User: The target is the beta subunit of ADP-forming succinate--CoA ligase.

Target sequence: MGMLYEYEAKELFRKHGIPTPANKLYENKESIDEFVKEINQKTFMAKGQALAGGRGKAGLIKKVSAEEAEDYIKSIIGKDHKGKPIQQVMLEEPMTIAKEYYLAIMINNATGNYHVLSSSMGGVDIESVAKEHPEAIFRQDLPIDFEPLPYQFVDLGKKLGFQGRVLNQFTNIMVKMFSMAISKDLTLVEINPLILTEDNKLIAADAKVVVDKNAYYRNKDLAQLKSQIDQYTELELEATEAGISYVELDGEIGIIACGAGLSMATCDLLEYYGSSPANFLDVGGGADREKVHKALDILSREKIKGIFINVFGGITRCDEVAHGIISAKEELNIDVPMVIRLIGTNDKEGIKILEENGFHAFGEMKPAAKKIVELIKGGN

Starting binder sequence: MKTKKEYLEQYEKDLKLIRFPSYRKEILERLKEIFDFLEENGDESDIEIKYEIKQVIEILKIRLED

Predicted starting complex, target first:
């Protein structure tokens, strides 16, 4: 899952002009004195940073005095929260709250449209609001590729009860949320609560952001965030160090592809034929013998039922790629079914080499994809 | 008239939509246009991206069959 820590989400918000309370991250090596003096308030919110929910019930969110803040931060760093130690605490300026709202943008996976979910009953669990007060839920759908403009959100803001200058703030926040989600391939942006302060400012008091992990290759700044690194499996870390884009999924067929586009399309093709990808894996713009070997090494350590290699020979000749695959299967003792789809320079020779060595090799996509699905369902 | 950079940026945008059925026909037509541009105006540095795009086009054609 590609969830950001709250402090990271708020940094992303600020980069895109979405207002958040002033805050500073503490990791038990930095003084809070400068921040406390700058804000010049008697109390602060201290927020333990975790990816698992339930921070409030766990005592990880607390209003603290300026004098007690450092001791409180030290008391929760290292504290276990749902199996993970708290490593960071965010100290945040206090807010004067007049009203709390719920606001979220998510992708509808069935249609590919954005879905906006909003309510004037924020700061609580939205599923409870939907069940008990469905009349307080307001929704809007937008195409994933639309250009966000303020007029598109005026009706939604009016349904939430916003008028005048506050309505203008709301529509600007919506545009910025969508611009951020579109440009950074975000699958969820949630503000719960979006607060209206007593001086009529809309501010994102909380921030929840989820990144599309399949888009890491074009969002490297997000892929390198602590939250993402903390969520990487051992194999995902190993692949990154080898220059391979690799994302673990829940399916049964290991995939090796050249290029992010082909990797994503191959995953979709396997689902079309009634199976599921065990991973996203992109070895780069063309098959490299060493990267294909490393990719097979990684996949050999996963629990998978078969491997589909869908590559093309760019600079590397396809006969060289074929020899690399044969060599790797033997060296790694790969015993699951394998199908290779191979195209490019010397592809007919490469396919012949693979076939002569007992592999299922194809130049055409459709028979190759059907074959690997057939082989894993046949049990041999 | 789009530049090579603009065509490749459009390819990246289309990739995030490829898994959604409602966009596949539109994306297929745009990918053909991008491929044709690279065939006419590309150089040897575009060989690998042309291969990639051609393979994605093939998969989209399969997905749009019946």
């Amino acid at each position: 899952m590609g969830m950001l820590y709250e402090y990271e989400a708020k940094e992303l918000f600020r980069k895109h002009g979405i207002p958040t309370p002033a805050n500073k991250l503490y990791e038990n090596k930095e003084s809070i004195d400068e921040f406390v003096k700058e804000i010049n308030q008697k109390t602060f919110m201290a927020k333990g940073q975790a990816l698992a929910g339930g921070r409030g019930k766990a005592g990880l969110i607390k209003k603290v005095s300026a004098e007690e803040a450092e001791d409180y931060i030290k008391s929760i760093i290292g504290k276990d929260h749902k199996g993970k130690p708290i490593q960071q605490v965010m100290l945040e300026e206090p807010m004067t709250i007049a009203k709390e709202y719920y606001l979220a943008i998510m992708i509808n996976n069935a249609t590919g449209n954005y879905h906006v979910l909003s309510s004037s009953m924020g700061g609580v669990d939205i599923e409870s609001v939907a069940k008990e007060h469905p009349e307080a839920i307001f929704r809007q759908d937008l195409p994933i590729d639309f250009e966000p403009l303020p007029y598109q959100f005026v009706d939604l803001g009016k349904k939430l009860g916003f008028q005048g200058r506050v309505l203008n703030q709301f529509t600007n926040i919506m545009v910025k949320m969508f611009s951020m989600a579109i440009s950074k391939d975000l699958t969820l942006v949630e503000i719960n609560p979006l607060i209206l302060t007593e001086d009529n400012k809309l501010i994102a008091a909380d921030a929840k952001v989820v990144v599309d992990k399949n888009a890491y290759y074009r969002n490297k700044d997000l892929a390198q965030l602590k939250s993402q690194i903390d969520q990487y499996t051992e194999l995902e870390l190993e692949a990154t160090e080898a220059g391979i884009s690799y994302v673990e999924l829940d399916g049964e067929i290991g995939i090796i592809a050249c290029g992010a586009g082909l990797s994503m399309a191959t995953c979709d093709l396997l689902e079309y034929y009634g199976s599921s990808p065990a991973n996203f894996l992109d070895v780069g713009g063309g098959a490299d013998r060493e990267k294909v070997h490393k990719a097979l090494d990684i996949l050999s350590r996963e629990k998978i039922k078969g491997i589909f290699i869908n590559v093309f020979g760019g600079i590397t000749r396809c006969d060289e790629v074929a020899h690399g695959i044969i060599s790797a299967k033997e060296e790694l003792n790969i015993d699951v079914p394998m199908v290779i789809r191979l195209i490019g320079t010397n592809d007919k020779e490469g396919i012949k080499i693979l076939e002569e060595n007992g592999f299922h090799a194809f130049g055409e996509m459709k028979p190759a994809a059907k074959k690997i699905v057939e082989l894993i369902k046949g049990g041999n | 008239m789009k530049t090579k950079k603009e065509y490749l940026e459009q390819y990246e945008k289309d990739l995030k939509l490829i898994r959604f059925p409602s966009y596949r026909k539109e994306i297929l037509e745009r990918l053909k246009e991008i491929f044709d541009f690279l065939e006419e105006n590309g150089d040897e540095s575009d060989i690998e991206i042309k291969y990639e795009i051609k393979q994605v086009i093939e998969i989209l054609k399969i997905r749009l069959e019946d």

Model: All structures and changes in binding described here are computed predictions, not measurements.

User: What does F20Y do? F20, in a binder loop, rests against the target's N109, T111 and G112.

Model: Predicted affinity is about the same. Tyrosine keeps those neighbors, and its hydroxyl seems to add little. The starting binder remains the best design so far.

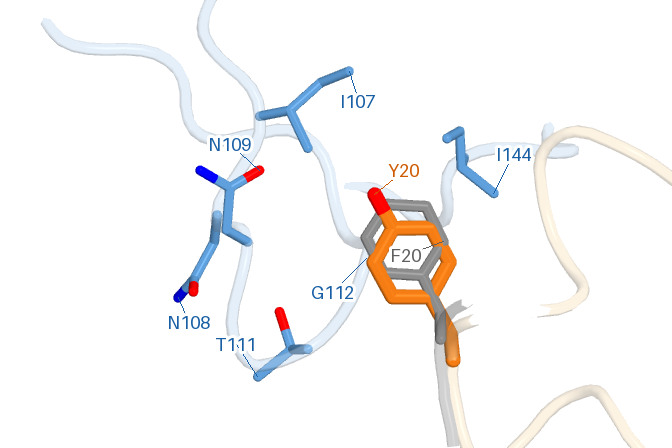
F20Y beside target N109, T111 and G112, with the old side chain gray, the new one orange and target residues blue. These views use one predicted model apiece and draw its polar contacts as dashes; the text goes by what most predictions agree on, which may be fewer bonds.

User: What about K16E+R19E+E52Q+R63K?

Model: K16 and R63 form salt bridges with the target's D185 and D268, while R19 hydrogen-bonds to its N109 and E52 to its G261 backbone. The mutant is predicted to bind much more weakly and is dropped. It cannot be placed reliably, so its contacts are unknown. Putting an acid near D185 could hurt, but no single mutation can be blamed.

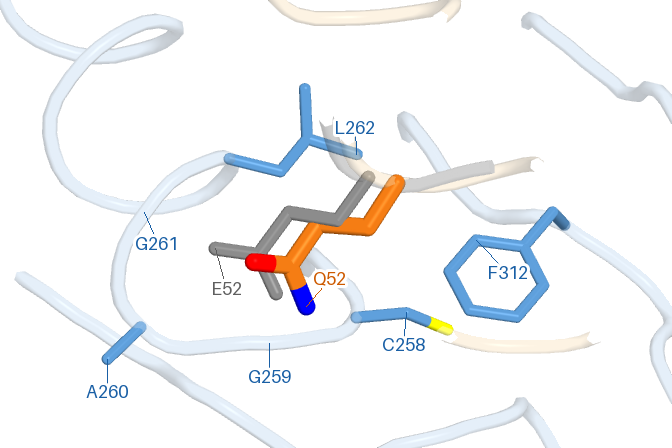
E52Q with target G259, G261 and F312.

User: And R24K+I62F? Binder R24 pairs with target D268, and I62 lies against Y272, M365 and K366.

Model: Computed binding goes down, so neither is kept. K24 retains the salt bridge, while F62 trades M365 for L269 and Y273, and the binder's I59 loses target L269. The ring may crowd its neighbors, though the two mutations are not separated here.

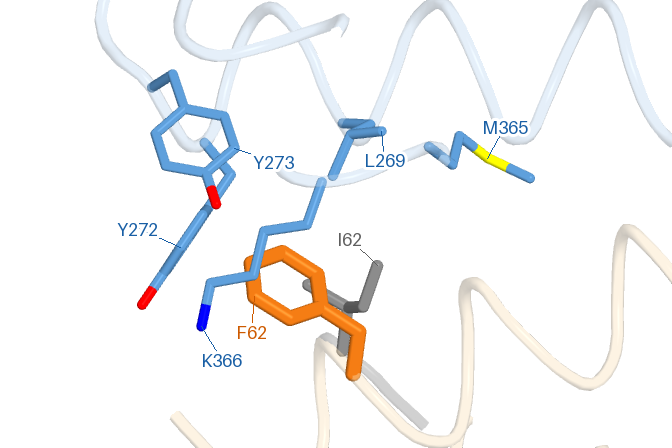
I62F among target L269, Y272, Y273, M365 and K366.

User: How does E12K+E48N fare? Binder E12 hydrogen-bonds to target Y217 and pairs with R218, while E48 touches G285 and F312.

Model: No real change in affinity is expected, and the starting design stays. K12 has no lasting target contact, while N48 keeps the old neighbors. The E12 salt bridge thus looks dispensable, unless N48 compensates.

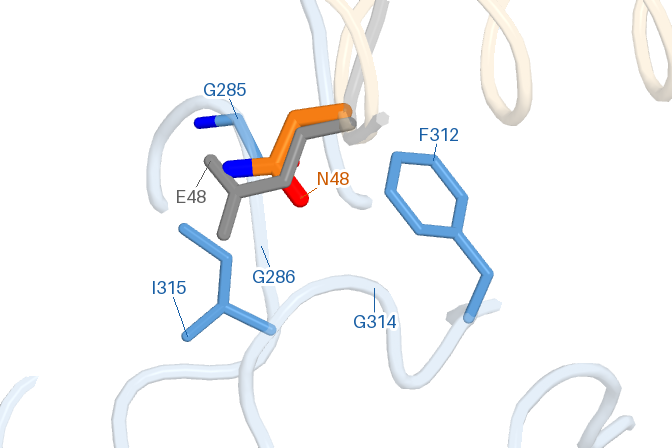
E48N near target G285, F312 and G314.

User: What happens with F20Y+Y51E? F20 lies along the target's N109 loop, and Y51, in the binder's third helix, meets target F312 and G344.

Model: This mutant is predicted to bind more tightly and becomes the best design so far. Y20 keeps the same partners, and E51 touches only F312. Since F20Y alone was neutral, Y51E probably drives the gain, though the contacts do not explain why.

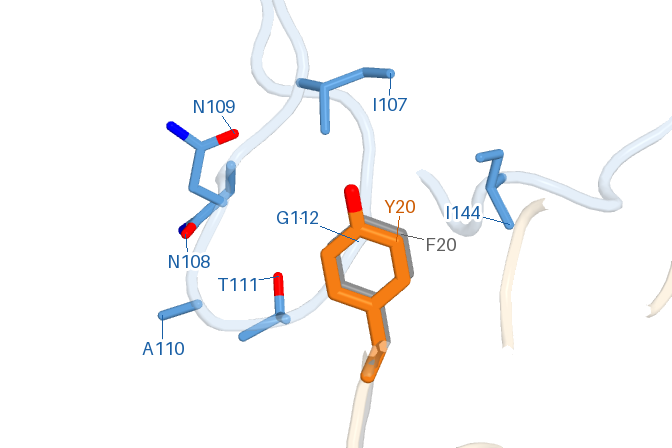
F20Y against target N109, T111 and G112.

User: With those carried forward, what about E52R? E52 sits against target G259 and F312 and hydrogen-bonds to the G261 backbone.

Model: It is expected to reduce affinity sharply and is discarded. Arginine still touches G259 and F312, but the hydrogen bond disappears. Backbone NH groups in a glycine-rich stretch can cradle a carboxylate, so a long, positive hydrogen-bond donor is probably a poor match.

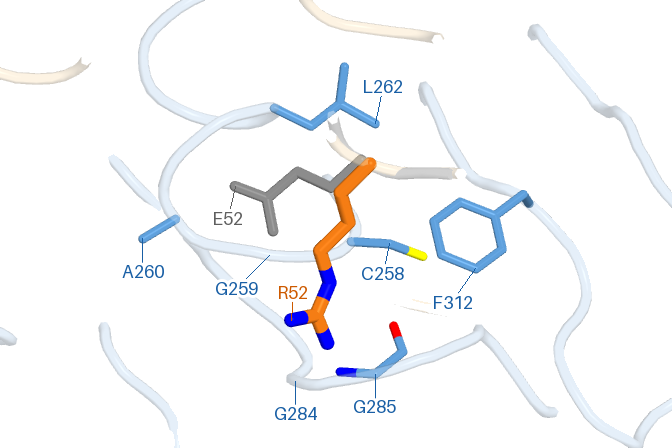
E52R near target G259, A260 and F312.

User: And V56M? V56, a turn further along that helix, touches target G261 and A265.

Model: Computed binding falls steeply, so valine stays. Methionine keeps G261 but loses A265, and the binder's E52 loses target G259. These small target residues let the helix come close, and a long side chain likely disturbs that fit.

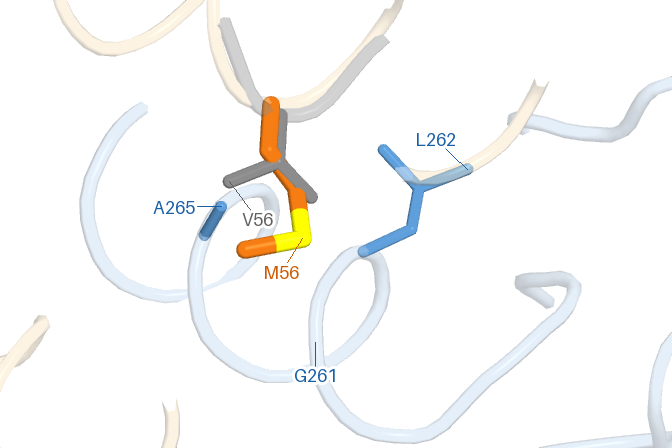
V56M facing target G261, L262 and A265.

User: What does L15I do? L15, in the binder's first helix, contacts target G261.

Model: Predicted affinity is higher, making this the best design so far. I15 reaches A260 and M264 as well as G261. The binder's I18 also gains target A265, and V56 gains L262. Branching nearer the backbone may let the binder settle more snugly against this helix.

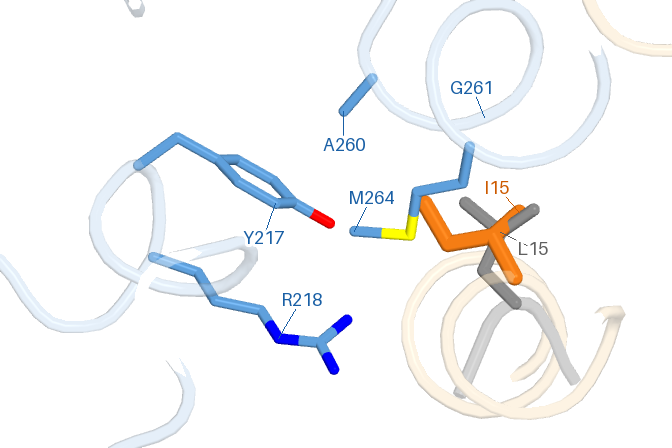
L15I with target A260, G261 and M264.

User: What about adding K16R+R24K+I27V+L31Y?

Model: Binder K16 pairs with target D185 and lies against the like-charged R218, while R24 pairs with D268. I27 and L31, in the second helix, make no persistent target contact. Together the mutations are computed to be favorable, and all join the best design so far. R16 and K24 keep the salt bridges, R16 now lies along I144 and D185, and binder I18 gains target G261 and M264. V27 and Y31 stay off the target. Closer packing may explain the gain, but no single mutation can be credited.

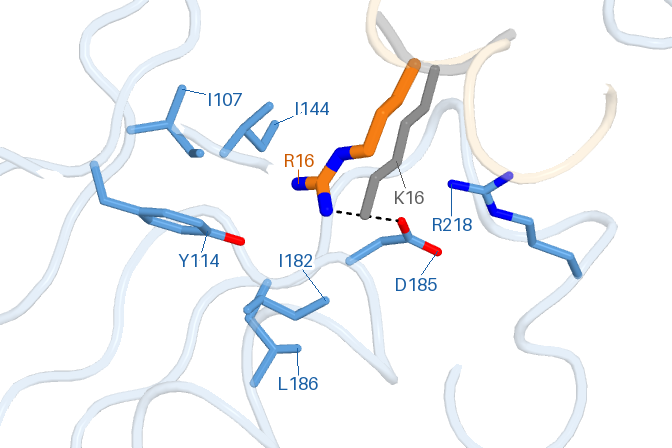
K16R among target I144, D185 and R218.

User: How about Q55S? Binder Q55 touches target L262 and hydrogen-bonds to R341.

Model: Computed binding is essentially unchanged, and Q55 is retained. Serine preserves both interactions, and binder E51 gains a hydrogen bond to the target's G314 backbone. A small polar side chain apparently suffices.

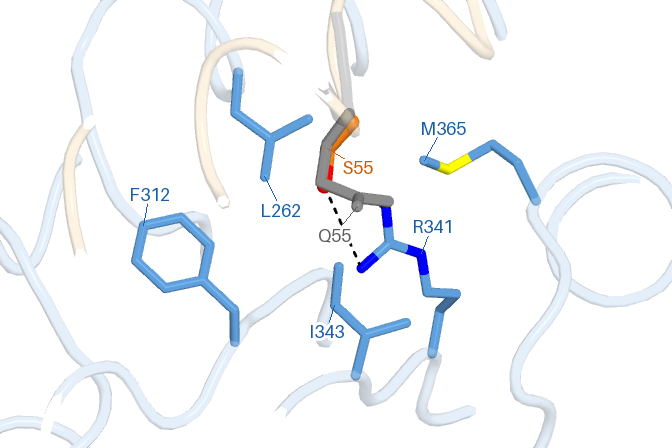
Q55S beside target L262 and R341.

User: And V56I? V56 now touches target G261, L262 and A265.

Model: The mutant is predicted to bind about as tightly, so valine remains. Isoleucine keeps the same partners, and binder E52 gains a hydrogen bond to the target's L262 backbone. Unlike methionine, isoleucine shares valine's branching near the backbone, which may be why it fits.

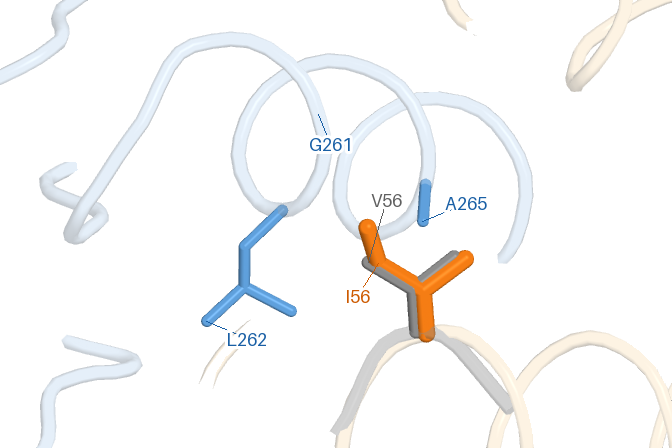
V56I facing target G261, L262 and A265.

User: What comes of E48Q+E52N+R63K+D66L?

Model: Binder E48 touches target G285, E52 bonds to the G261 backbone, R63 pairs with D268, and both R63 and D66 contact Y272. Predicted affinity is far lower, and the mutant is set aside. Q48 gains a hydrogen bond to the G285 backbone, K63 keeps its salt bridge, and L66 leaves the target. N52 bonds to the C258 backbone instead of G261. Losing E52 is a plausible cause, given E52R, but it is not isolated here.

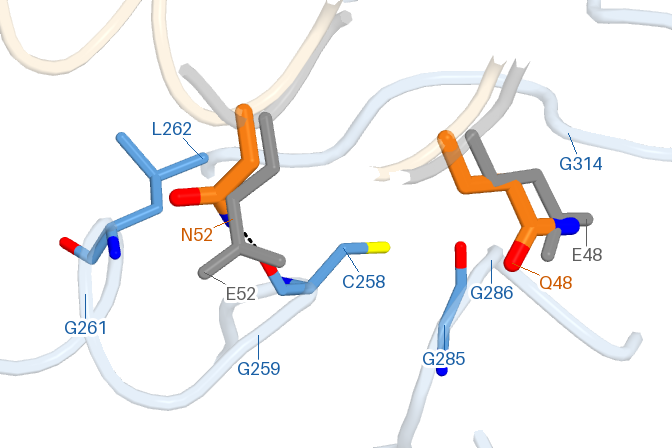
E52N and E48Q near target C258, G261 and G285.

User: What about E12Q+D66Y? Binder E12 engages target Y217 and R218, and the terminal D66 touches Y272.

Model: The pair is computed to be roughly neutral and is not adopted. Q12 stays with Y217 but loses R218, and Y66 has no stable target contact. As with E12K+E48N, the salt bridge to R218 seems to matter little.

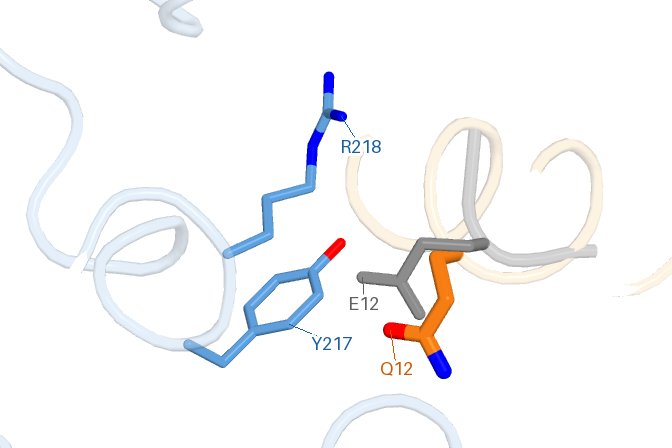
E12Q next to target Y217 and R218.

User: What does Y11F do? Y11, in the binder's first helix, only grazes target G261 and L262.

Model: It is expected to reduce affinity greatly, so tyrosine stays. No trustworthy bound structure emerges, leaving the cause uncertain. Only a hydroxyl is removed, and such light contacts do not explain the drop. It might help hold the binder's own helices or interface side chains in place.

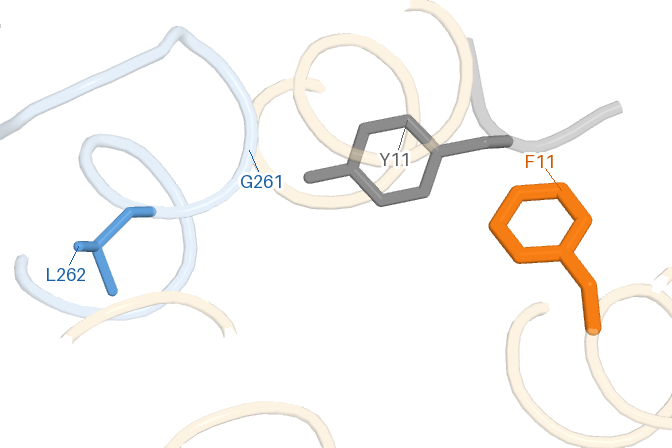
Y11F, laid onto the earlier design's pose, near target G261 and L262.

User: And R63A? Binder R63 forms a salt bridge with target D268 and leans on Y272.

Model: Computed binding holds about steady, and R63 is kept. Alanine loses the salt bridge and only brushes Y272. The binder's K24 may be enough of a partner for D268. This also makes R63K a less likely cause of the earlier predicted losses.

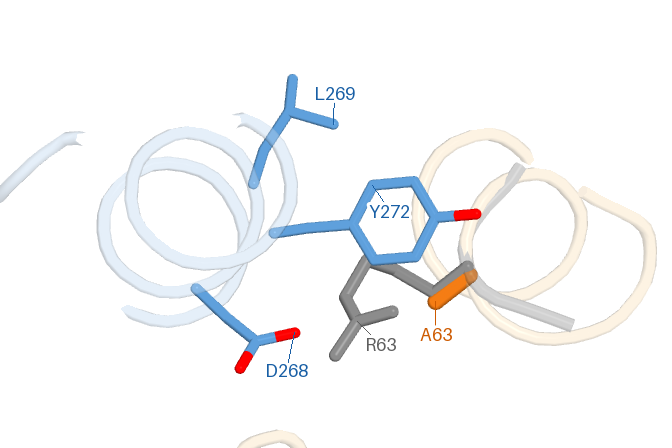
R63A beside target D268, L269 and Y272.

User: Which design is best overall?

Model: The one carrying L15I+K16R+F20Y+R24K+I27V+L31Y+Y51E. It is predicted to bind much more tightly than the starting binder, with a confidently modelled interface.

Final binder sequence: MKTKKEYLEQYEKDIRLIRYPSYKKEVLERYKEIFDFLEENGDESDIEIKEEIKQVIEILKIRLED

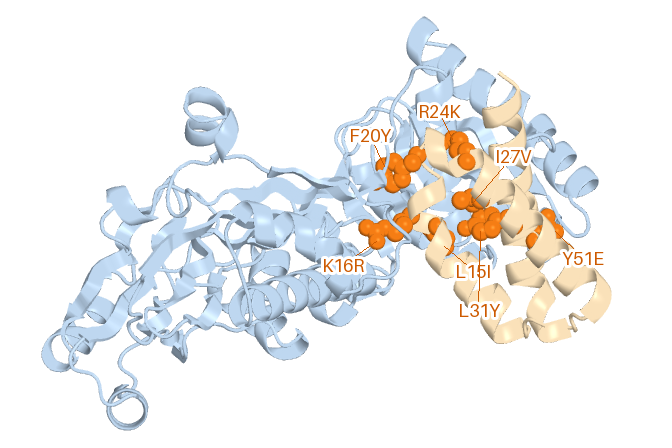
The whole final complex, with the target pale blue, the binder pale orange and side chains that differ from the start as orange spheres.

User: What does this target want from a binder?

Model: The predictions favor a close fit around target residues G259 to A265. Binder position 52 wants glutamate, bonded to the G261 backbone. Position 56 wants a compact, branched hydrophobic residue, valine or isoleucine, and position 15 prefers isoleucine to leucine. Tyrosine is favored at 11 despite its slight contact, and glutamate probably suits 51 better than tyrosine.

Around that center, the favored design sets binder I18, I59 and I62 against the target's helices and an aromatic ring at 20 against its N109 loop. Positive side chains at 16 and 24 meet target D185 and D268, although their individual worth is untested. Binder positions 12, 48, 55, 63 and 66 appear more forgiving.

The predictions argue against replacing E52, lengthening 56 to methionine or removing the hydroxyl of Y11. Less certainly, they disfavor phenylalanine at 62 and acids at 16 and 19, which appear only alongside other mutations.